# Mutations in a nanobody against an HTH merR-type domain-containing protein

Target, HTH merR-type domain-containing protein: MGYTVKKVAEKTKLSPNALRYYEKEGLLPNVGRTKGGIRLYSDEDLEWIGLICCLKNTGMSIKQIRDFVTLSLQGPETLKDRCEMLVEHKREVEEHIEEMNRYLEKVTCKISYFTQQYEDYLTQNAEEPKDDCVKE

Starting nanobody, numbered sequentially along the chain: QVQLVESGGGLVQPGGSLRLSCAASGFTIEDYYMIWVRQAPGKGPEWIAYILGGRSGIRDDSTKGRFTISRDNAKNTLYLQMTSLKPEDTALYYCARVRLMSNSIQYRGPGTQVTVSS

The predicted pose of the binder on its target:
């Protein structure tokens, strides 16, 4: 069973150009073709694309992802190395989530600040609202 | 029916060369992730070379620069060119079709024996 570029783009929410770029960069090593040269993606390719998208969207560089693919092609002796790479990536993602949570706290606080300022403006109150938001 | 049959093994002296062949039937070898594995007596299997699409590589550091993997799509045949052979290269060599995500062997051949001794 095979999928065209258009169908895969639809399923993965990637553009056809992104899929071609991933293949060109060595991230999709097993893309087959019809006799006419048209790309045909397997179910395994879809699983692989899903992983690639996850890693890319969580901040792994193209080079790091390519290294992961190269390790995968080398067989089970690299499983520990692949696991270690993903464990470190998970740690980096956790750090980024914590950072984003800190920024979200600032945004939430600024919503309150500007809401109060707007209410004061509507009532022509000259008193400036206290800015309690923590700088970071 | 999927079948893989290796040939080209034998007894060679240290420093010698061999070319192993893996004839595939029941599938188009170009479309699949293919490997060479060797297994020496009393040791576990070692993945030594892979080929998938336009990519190939030698996994075993001790064989890098001495072994080359290639494919003849018209003959549906996989090759392992071995040079500068050493006694530690003595093993049963087989080819296999594998899944990339799991690294699981789907099909393998019976293998061909390579023996390197003076």
């Amino acid at each position: 069973m095979g999928y065209t570029v258009k169908k895969v783009a639809e399923k993965t929410k990637l553009s056809p150009n992104a899929l071609r770029y991933y293949e060109k960069e060595g991230l999709l090593p097993n893309v087959g073709r019809t006799k006419g040269g048209i790309r045909l993606y397997s179910d395994e390719d879809l699983e692989w694309i899903g992983l690639i998208c996850c890693l890319k969207n969580t901040g792994m560089s193209i080079k790091q992802i390519r290294d992961f693919v190269t390790l995968s092609l080398q067989g089970p002796e690299t499983l520990k190395d692949r696991c270690e790479m993903l464990v470190e990536h998970k740690r980096e993602v956790e750090e980024h989530i914590e950072e984003m949570n800190r920024y979200l706290e600032k945004v939430t606080c600024k919503i309150s600040y500007f809401t109060q300022q707007y209410e004061d403006y509507l009532t022509q109150n000259a008193e400036e609202p206290k800015d309690d938001c923590v700088k970071e | 029916q999927v079948q893989l049959v290796e040939s080209g093994g034998g007894l060679v002296q240290p420093g010698g060369s061999l070319r192993l062949s893996c004839a595939a039937s029941g599938f188009t070898i170009e479309d699949y992730y293919m490997i060479w594995v060797r297994q020496a007596p009393g040791k576990g299997p070692e993945w030594i070379a892979y080929i998938l699409g336009g990519r190939s590589g030698i996994r075993d550091d001790s064989t890098k620069g001495r072994f080359t993997i290639s494919r003849d799509n018209a003959k549906n045949t996989l090759y392992l060119q071995m040079t500068s052979l050493k006694p530690e290269d003595t093993a049963l060599y087989y080819c296999a079709r594998v899944r990339l995500m799991s690294n699981s062997i789907q099909y393998r051949g019976p293998g061909t024996q390579v023996t390197v001794s003076s």

All structures and binding outcomes described here were computed predictions, not measurements.

## L52N/M101Y

Summary for L52N/M101Y: a large predicted setback from the starting design, which remained the running best. In the binder, L52 of CDR2 had rested against target P29, N30 and L73, while M101 of CDR3 had met target W48 and L51 and hydrogen-bonded through its backbone to E44. The mutant could not be placed reliably on the target, so contacts could not explain the loss or assign it to either mutation.

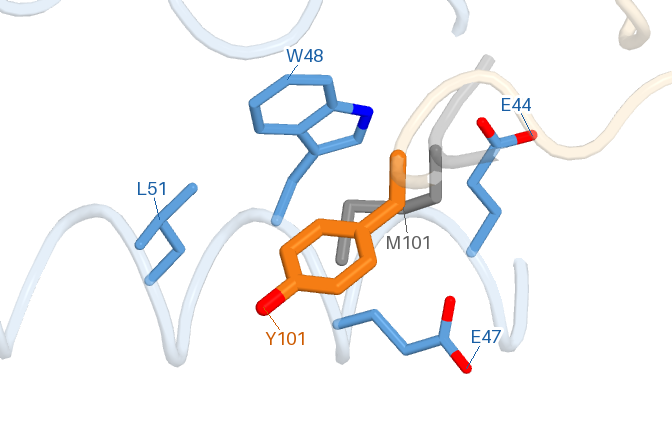
M101Y near target E44, E47, W48 and L51, with the old side chain in gray, the new one in orange and target residues in blue. Only one of the repeated predictions is pictured each time, with dashes for its possible hydrogen bonds; the description keeps to bonds found in a majority of the models.

## L52A

Carrying L52A, the binder was predicted to bind far better than the running best. Alanine kept the contact with target P29 but gave up those with N30 and L73. Meanwhile, binder D31 reached target G32, and binder R55 settled against target G26 and T70. The smaller side chain may have let the surrounding loops sit more closely on the target. L52A was carried forward.

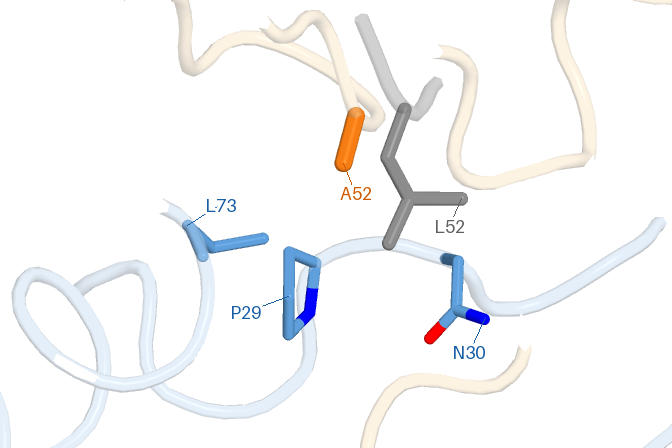
L52A beside target P29, N30 and L73.

## M101L

With M101L applied, predicted binding to the target was reduced, and the mutation was dropped. Methionine had lain against target E47, W48 and L51. Leucine kept E47 and W48 and added a backbone hydrogen bond to target E44, but lost L51. The longer, unbranched methionine probably reached farther along this helix.

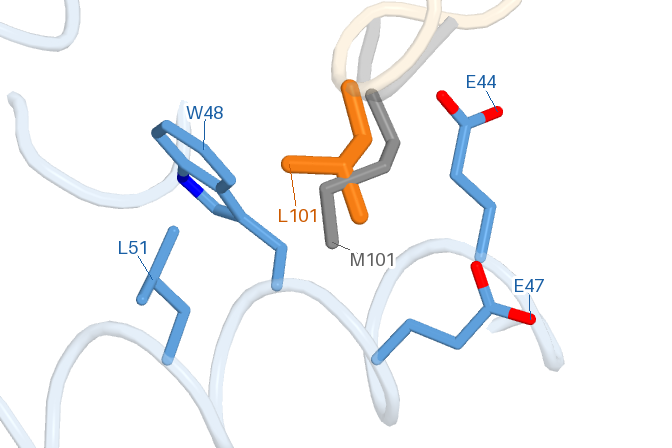
M101L beside target E44, E47, W48 and L51.

## R55Q/M101L

R55Q/M101L amounted to a predicted setback and was not kept. In CDR2, glutamine preserved the arginine's hydrogen bond to the target G26 backbone and its contact with L73, but no longer touched or hydrogen-bonded to T70. Binder L101 met only target W48. Because M101L had been unfavorable alone, the cost of R55Q, if any, remained unclear.

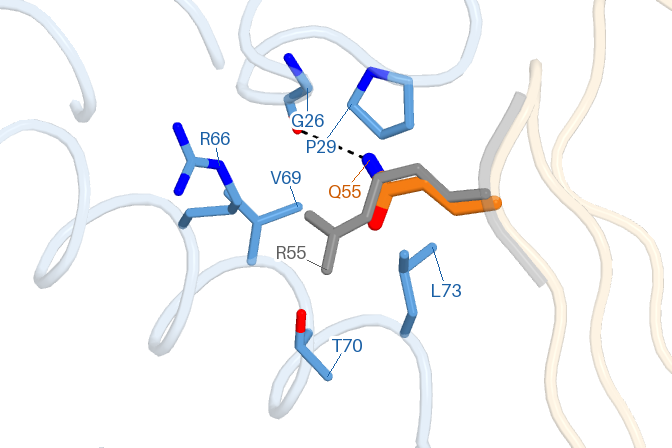
R55Q with target G26, T70, L73 and nearby residues.

## Y33F/R55W

Carrying Y33F/R55W, the binder was expected to bind far worse than the running best, which stayed unchanged. Without the tyrosine hydroxyl, F33 in CDR1 still touched target L73 but lost the hydrogen bonds to the S72 and L73 backbone. Binder W55 merely leaned on target G26, lacking the arginine's hydrogen bonds to G26 and T70, and binder Y50 lost contact with target Q74. The missing polar interactions plausibly mattered, although neither mutation was isolated.

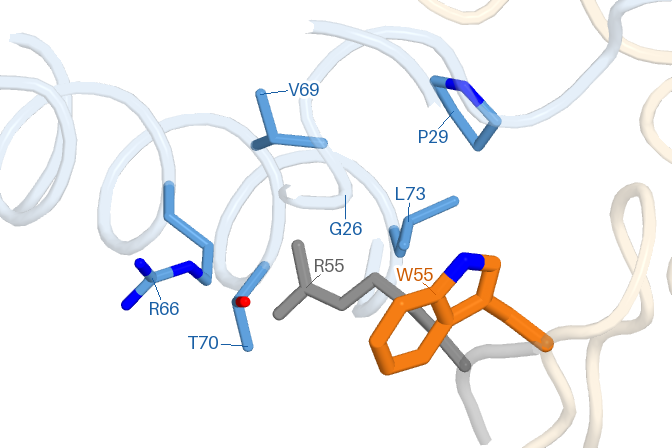
R55W with target G26, T70, L73 and nearby residues.

## G53F

With G53F applied, modelled binding was reduced, and glycine was retained. This CDR2 glycine had formed a backbone-to-backbone hydrogen bond with target P29. Phenylalanine touched the proline but lost that bond, suggesting that the bulky ring disturbed the alignment of the two main chains.

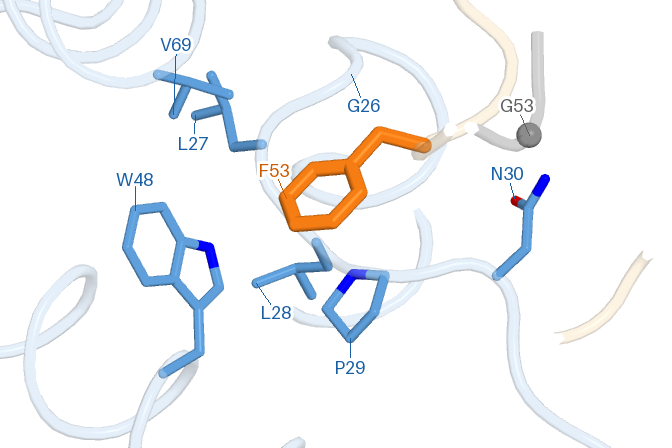
G53F near target G26 to N30, W48 and V69.

## L100T

Summary for L100T: a large computed setback, so leucine was kept. From CDR3, it had nestled among target P29, W48, S72 and L73. Threonine still touched P29 and L73 and formed side-chain hydrogen bonds to E44 and W48, while binder R99 gained a salt bridge to target E47. However, close packing with target W48 and S72 disappeared, binder Y33 lost its bond to S72, and binder R55 no longer lay against T70 and L73. The new polar contacts apparently could not replace a larger nonpolar side chain at this mostly hydrophobic site.

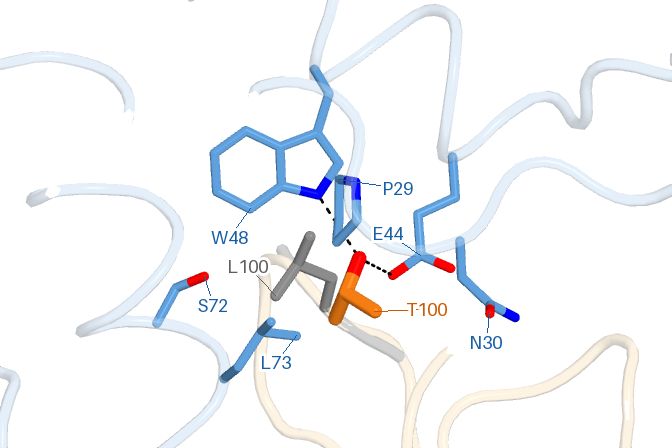
L100T among target P29, E44, W48, S72 and L73.

## A52S/R99N

Carrying A52S/R99N, the binder was predicted to bind worse than the running best, and both mutations were discarded. Serine stayed against target P29 and added hydrogen bonds to its backbone and to N30. In CDR3, the contact between R99 and target E44 became a hydrogen bond from N99. Binder Q106 also bonded to E44, whereas the backbone of binder L100 ceased to. The added bonds may not have repaid the cost of stripping water from polar groups, but the responsible mutation was not identified.

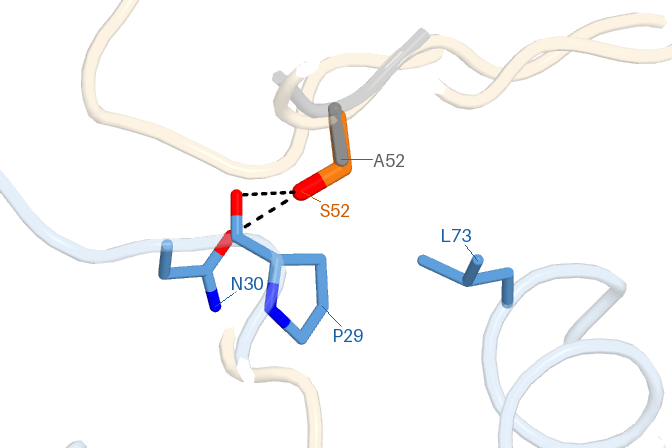
A52S beside target P29, N30 and L73.

## N103V

With N103V applied, predicted binding fell sharply, and the running best stood. The CDR3 asparagine had hydrogen-bonded to the target S72 backbone and to R82 while lying against G75 and P76. Valine, whose side chain cannot form hydrogen bonds, kept only the G75 contact, and binder L100 drew away from target S72 and L73. New backbone bonds from binder Y33 to target N30 and from binder M101 to target E44 evidently did not compensate.

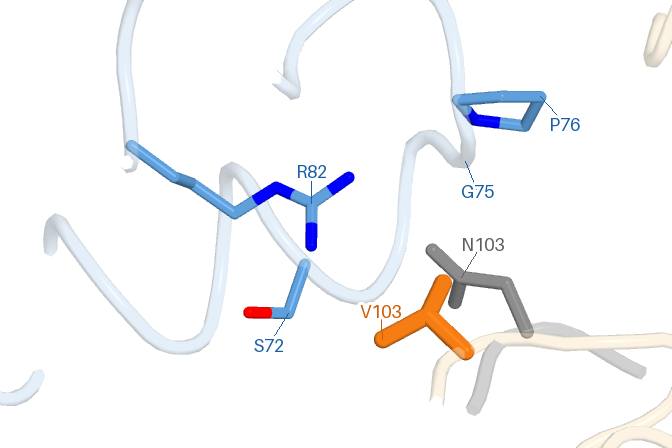
N103V beside target S72, G75, P76 and R82.

## Y32L/G53T

Y32L/G53T amounted to a predicted improvement and was carried forward with L52A. In CDR1, Y32 had only grazed target N30, whereas leucine fitted against N30 and G32. In CDR2, threonine preserved the main-chain hydrogen bond with target P29, which phenylalanine had lost, and also contacted the proline and bonded to its backbone through the side chain.

Target R33 gained a contact with binder E30 and a salt bridge with binder D31, although D31 left target G32 and approached the like-charged E23. Binder Y33 lost its bond to target S72, and binder R55 its packing against target G26. A closer fit along target P29 to R33 probably outweighed these losses, but neither mutation could be credited alone.

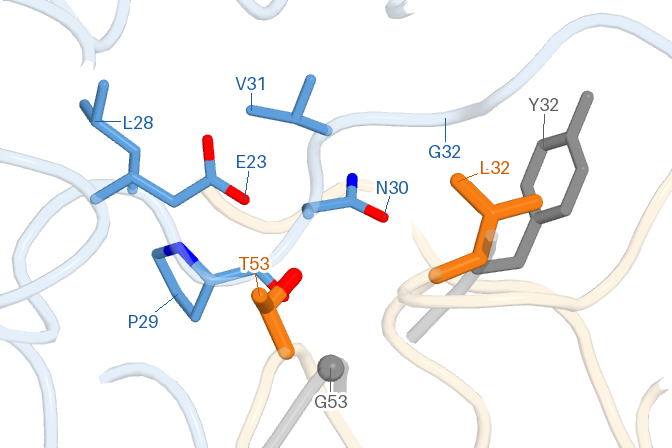
G53T and Y32L with target E23 and L28 to G32.

## E30Q

Carrying E30Q, the binder was expected to bind about as well as the running best, and the mutation was not adopted. Glutamine lay against target R33 just as glutamate had, suggesting that this CDR1 contact depended little on a negative charge.

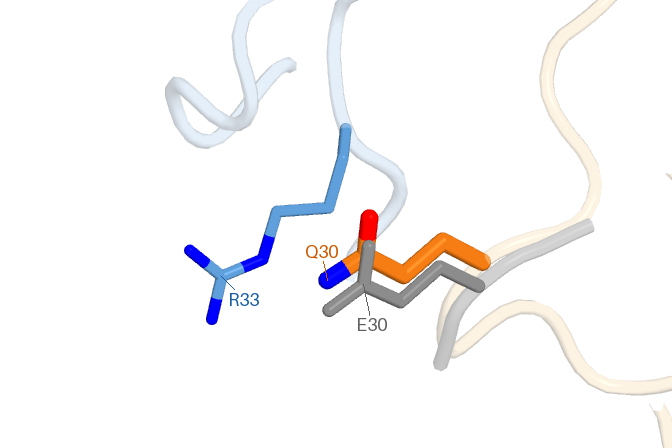
E30Q beside target R33.

## N103L

With N103L applied, computed binding was greatly reduced, so asparagine stayed. Leucine touched target P76 but lost the G75 contact and the hydrogen bonds to S72 and R82. Binder D31 was no longer close to the like-charged target E23, but this did not rescue the mutant. Together with N103V, the result pointed to a need for side-chain hydrogen bonding at binder position 103.

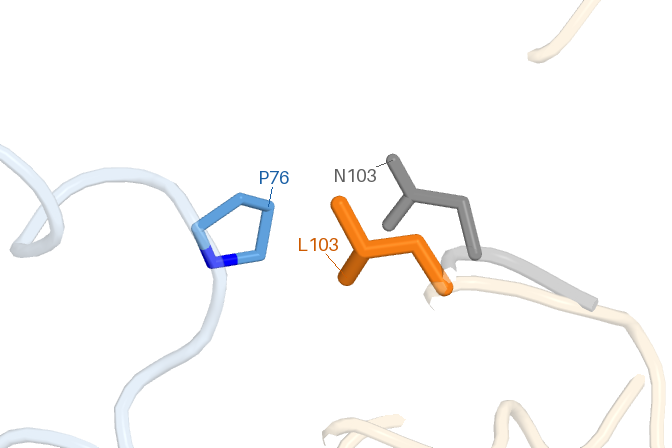
N103L near target P76, with the old binder overlaid on the new pose.

## Y33G

Summary for Y33G: a large predicted setback, and the mutation was rejected. The tyrosine had spanned target N30 and L73, touching both, with hydrogen bonds from its backbone to N30 and from its side chain to the L73 backbone. No dependable arrangement of the mutant complex emerged, so its contacts were unknown. Loss of this bridge, or the added flexibility of glycine in CDR1, may have been responsible.

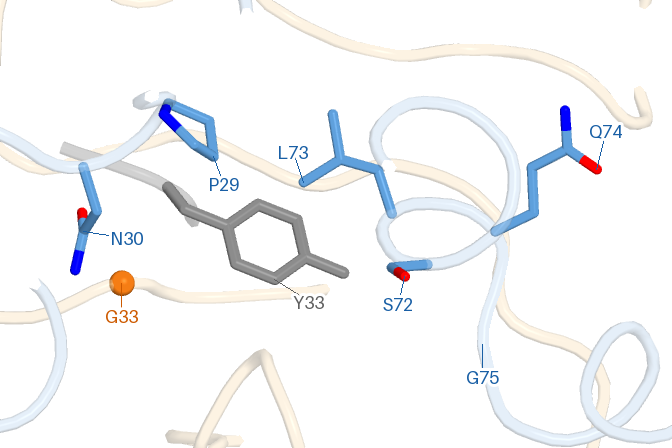
Y33G with target P29, N30 and S72 to G75.

## Y50V/L100F

Carrying Y50V/L100F, the binder was modelled as binding worse than the running best, which was retained. In CDR2, valine scarcely reached target L73, where tyrosine had rested. Binder F100 kept the leucine's partners and added target V69 and a backbone bond to E44. Elsewhere, binder Y33 bonded to target S72 and binder W47 met target Q74, while binder M101 gained a backbone bond to target R82 but lost L51. Thinner coverage of target L73 and L51 may have outweighed the gains, although the two mutations were not tested separately.

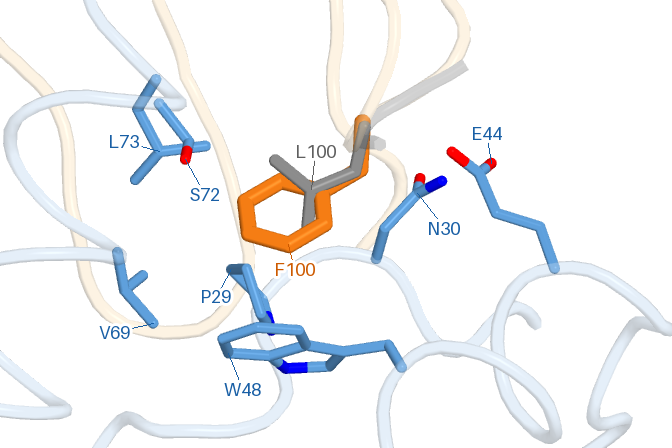
L100F among target P29, E44, W48, V69, S72 and L73.

## Y33N/R55L

With Y33N/R55L applied, predicted binding was much weaker, and neither mutation was kept. Binder N33 still touched target N30 and L73, but traded the hydrogen bonds to them for a main-chain bond with P29. Binder L55 met target R66, V69 and L73 but could not replace the arginine's bond to T70. Binder T53 lost its bonds to target P29 and binder E30 left target R33, although binder R97 gained a bond to target N30. As with Y33F/R55W, changing both positions seemed to disrupt a polar network that other contacts did not replace.

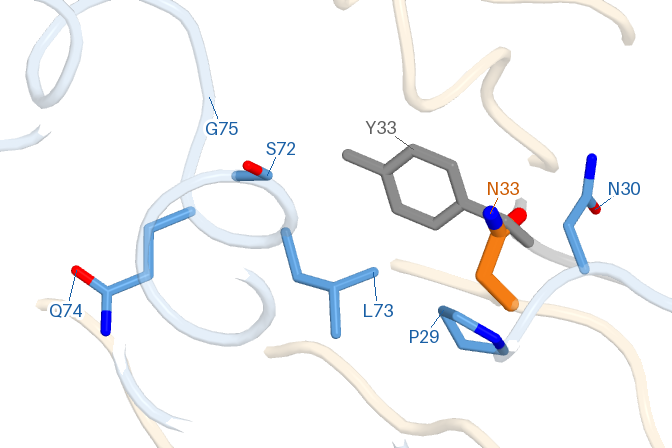
Y33N with target P29, N30 and S72 to G75.

## R99K

R99K amounted to a neutral change in predicted binding and was not carried forward. Lysine lay against target E44 as arginine had. Either long, positively charged side chain appeared to suit this acidic neighbor.

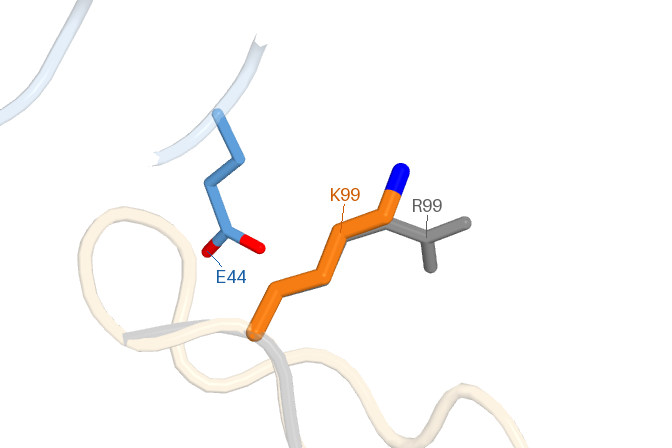
R99K beside target E44.

## Y50W/A52V

Carrying Y50W/A52V, the binder was predicted to bind worse than the running best, and the pair was dropped. Both larger side chains kept their partners, with binder W50 adding target Q74 and binder V52 adding target L73. However, binder T53 lost its main-chain bond with target P29 and binder E30 left target R33, while binder D31 moved away from target E23. Added bulk in CDR2 may have displaced the binder from the target loop, consistent with L52A, although neither mutation was isolated.

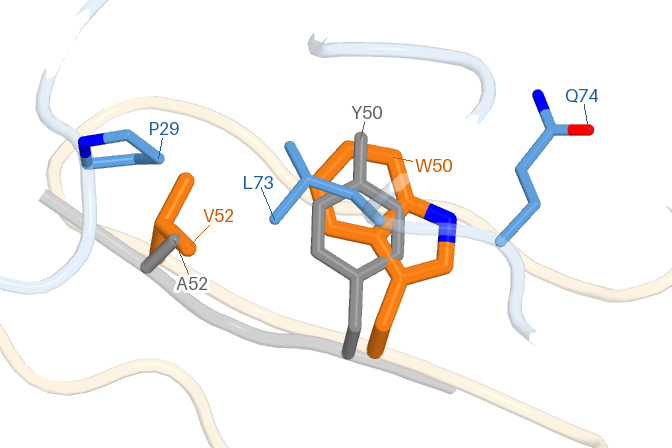
Y50W and A52V beside target P29, L73 and Q74.

## Y32L/L52A/G53T and the preferences of the target

The best design overall carried Y32L/L52A/G53T. It was predicted to bind far better than the starting nanobody, and its interface was modelled with confidence.

Final sequence: QVQLVESGGGLVQPGGSLRLSCAASGFTIEDLYMIWVRQAPGKGPEWIAYIATGRSGIRDDSTKGRFTISRDNAKNTLYLQMTSLKPEDTALYYCARVRLMSNSIQYRGPGTQVTVSS

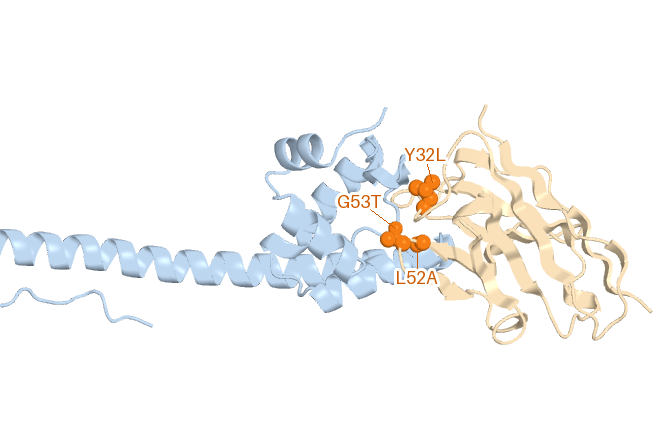
The whole final complex, with the target in pale blue, the binder in pale orange and the side chains changed by Y32L/L52A/G53T as orange spheres.

The predictions favored a binder that combined hydrophobic coverage of target P29, W48 and L73 with hydrogen bonds to the nearby backbone. Single mutations marked binder Y33, L100 and N103 as the main supports: a tyrosine bridging target N30 and L73, a sizeable nonpolar residue against W48, and a small amide bonding to S72 and R82. Methionine, which reached target L51, was preferred to leucine at binder position 101. Keeping binder Y50 and R55 also appeared favorable, although both were changed only in double mutants.

Along the target loop around P29, the predictions favored a small alanine at binder position 52 and the pairing of leucine at 32 with threonine at 53. Binder positions 30 and 99 tolerated conservative replacements. The predictions disfavored bulky residues at 52 or 53, removal of the side chain at 33, threonine at 100 and aliphatic residues at 103. Extra contacts often failed to improve predicted binding when established ones were lost along the way.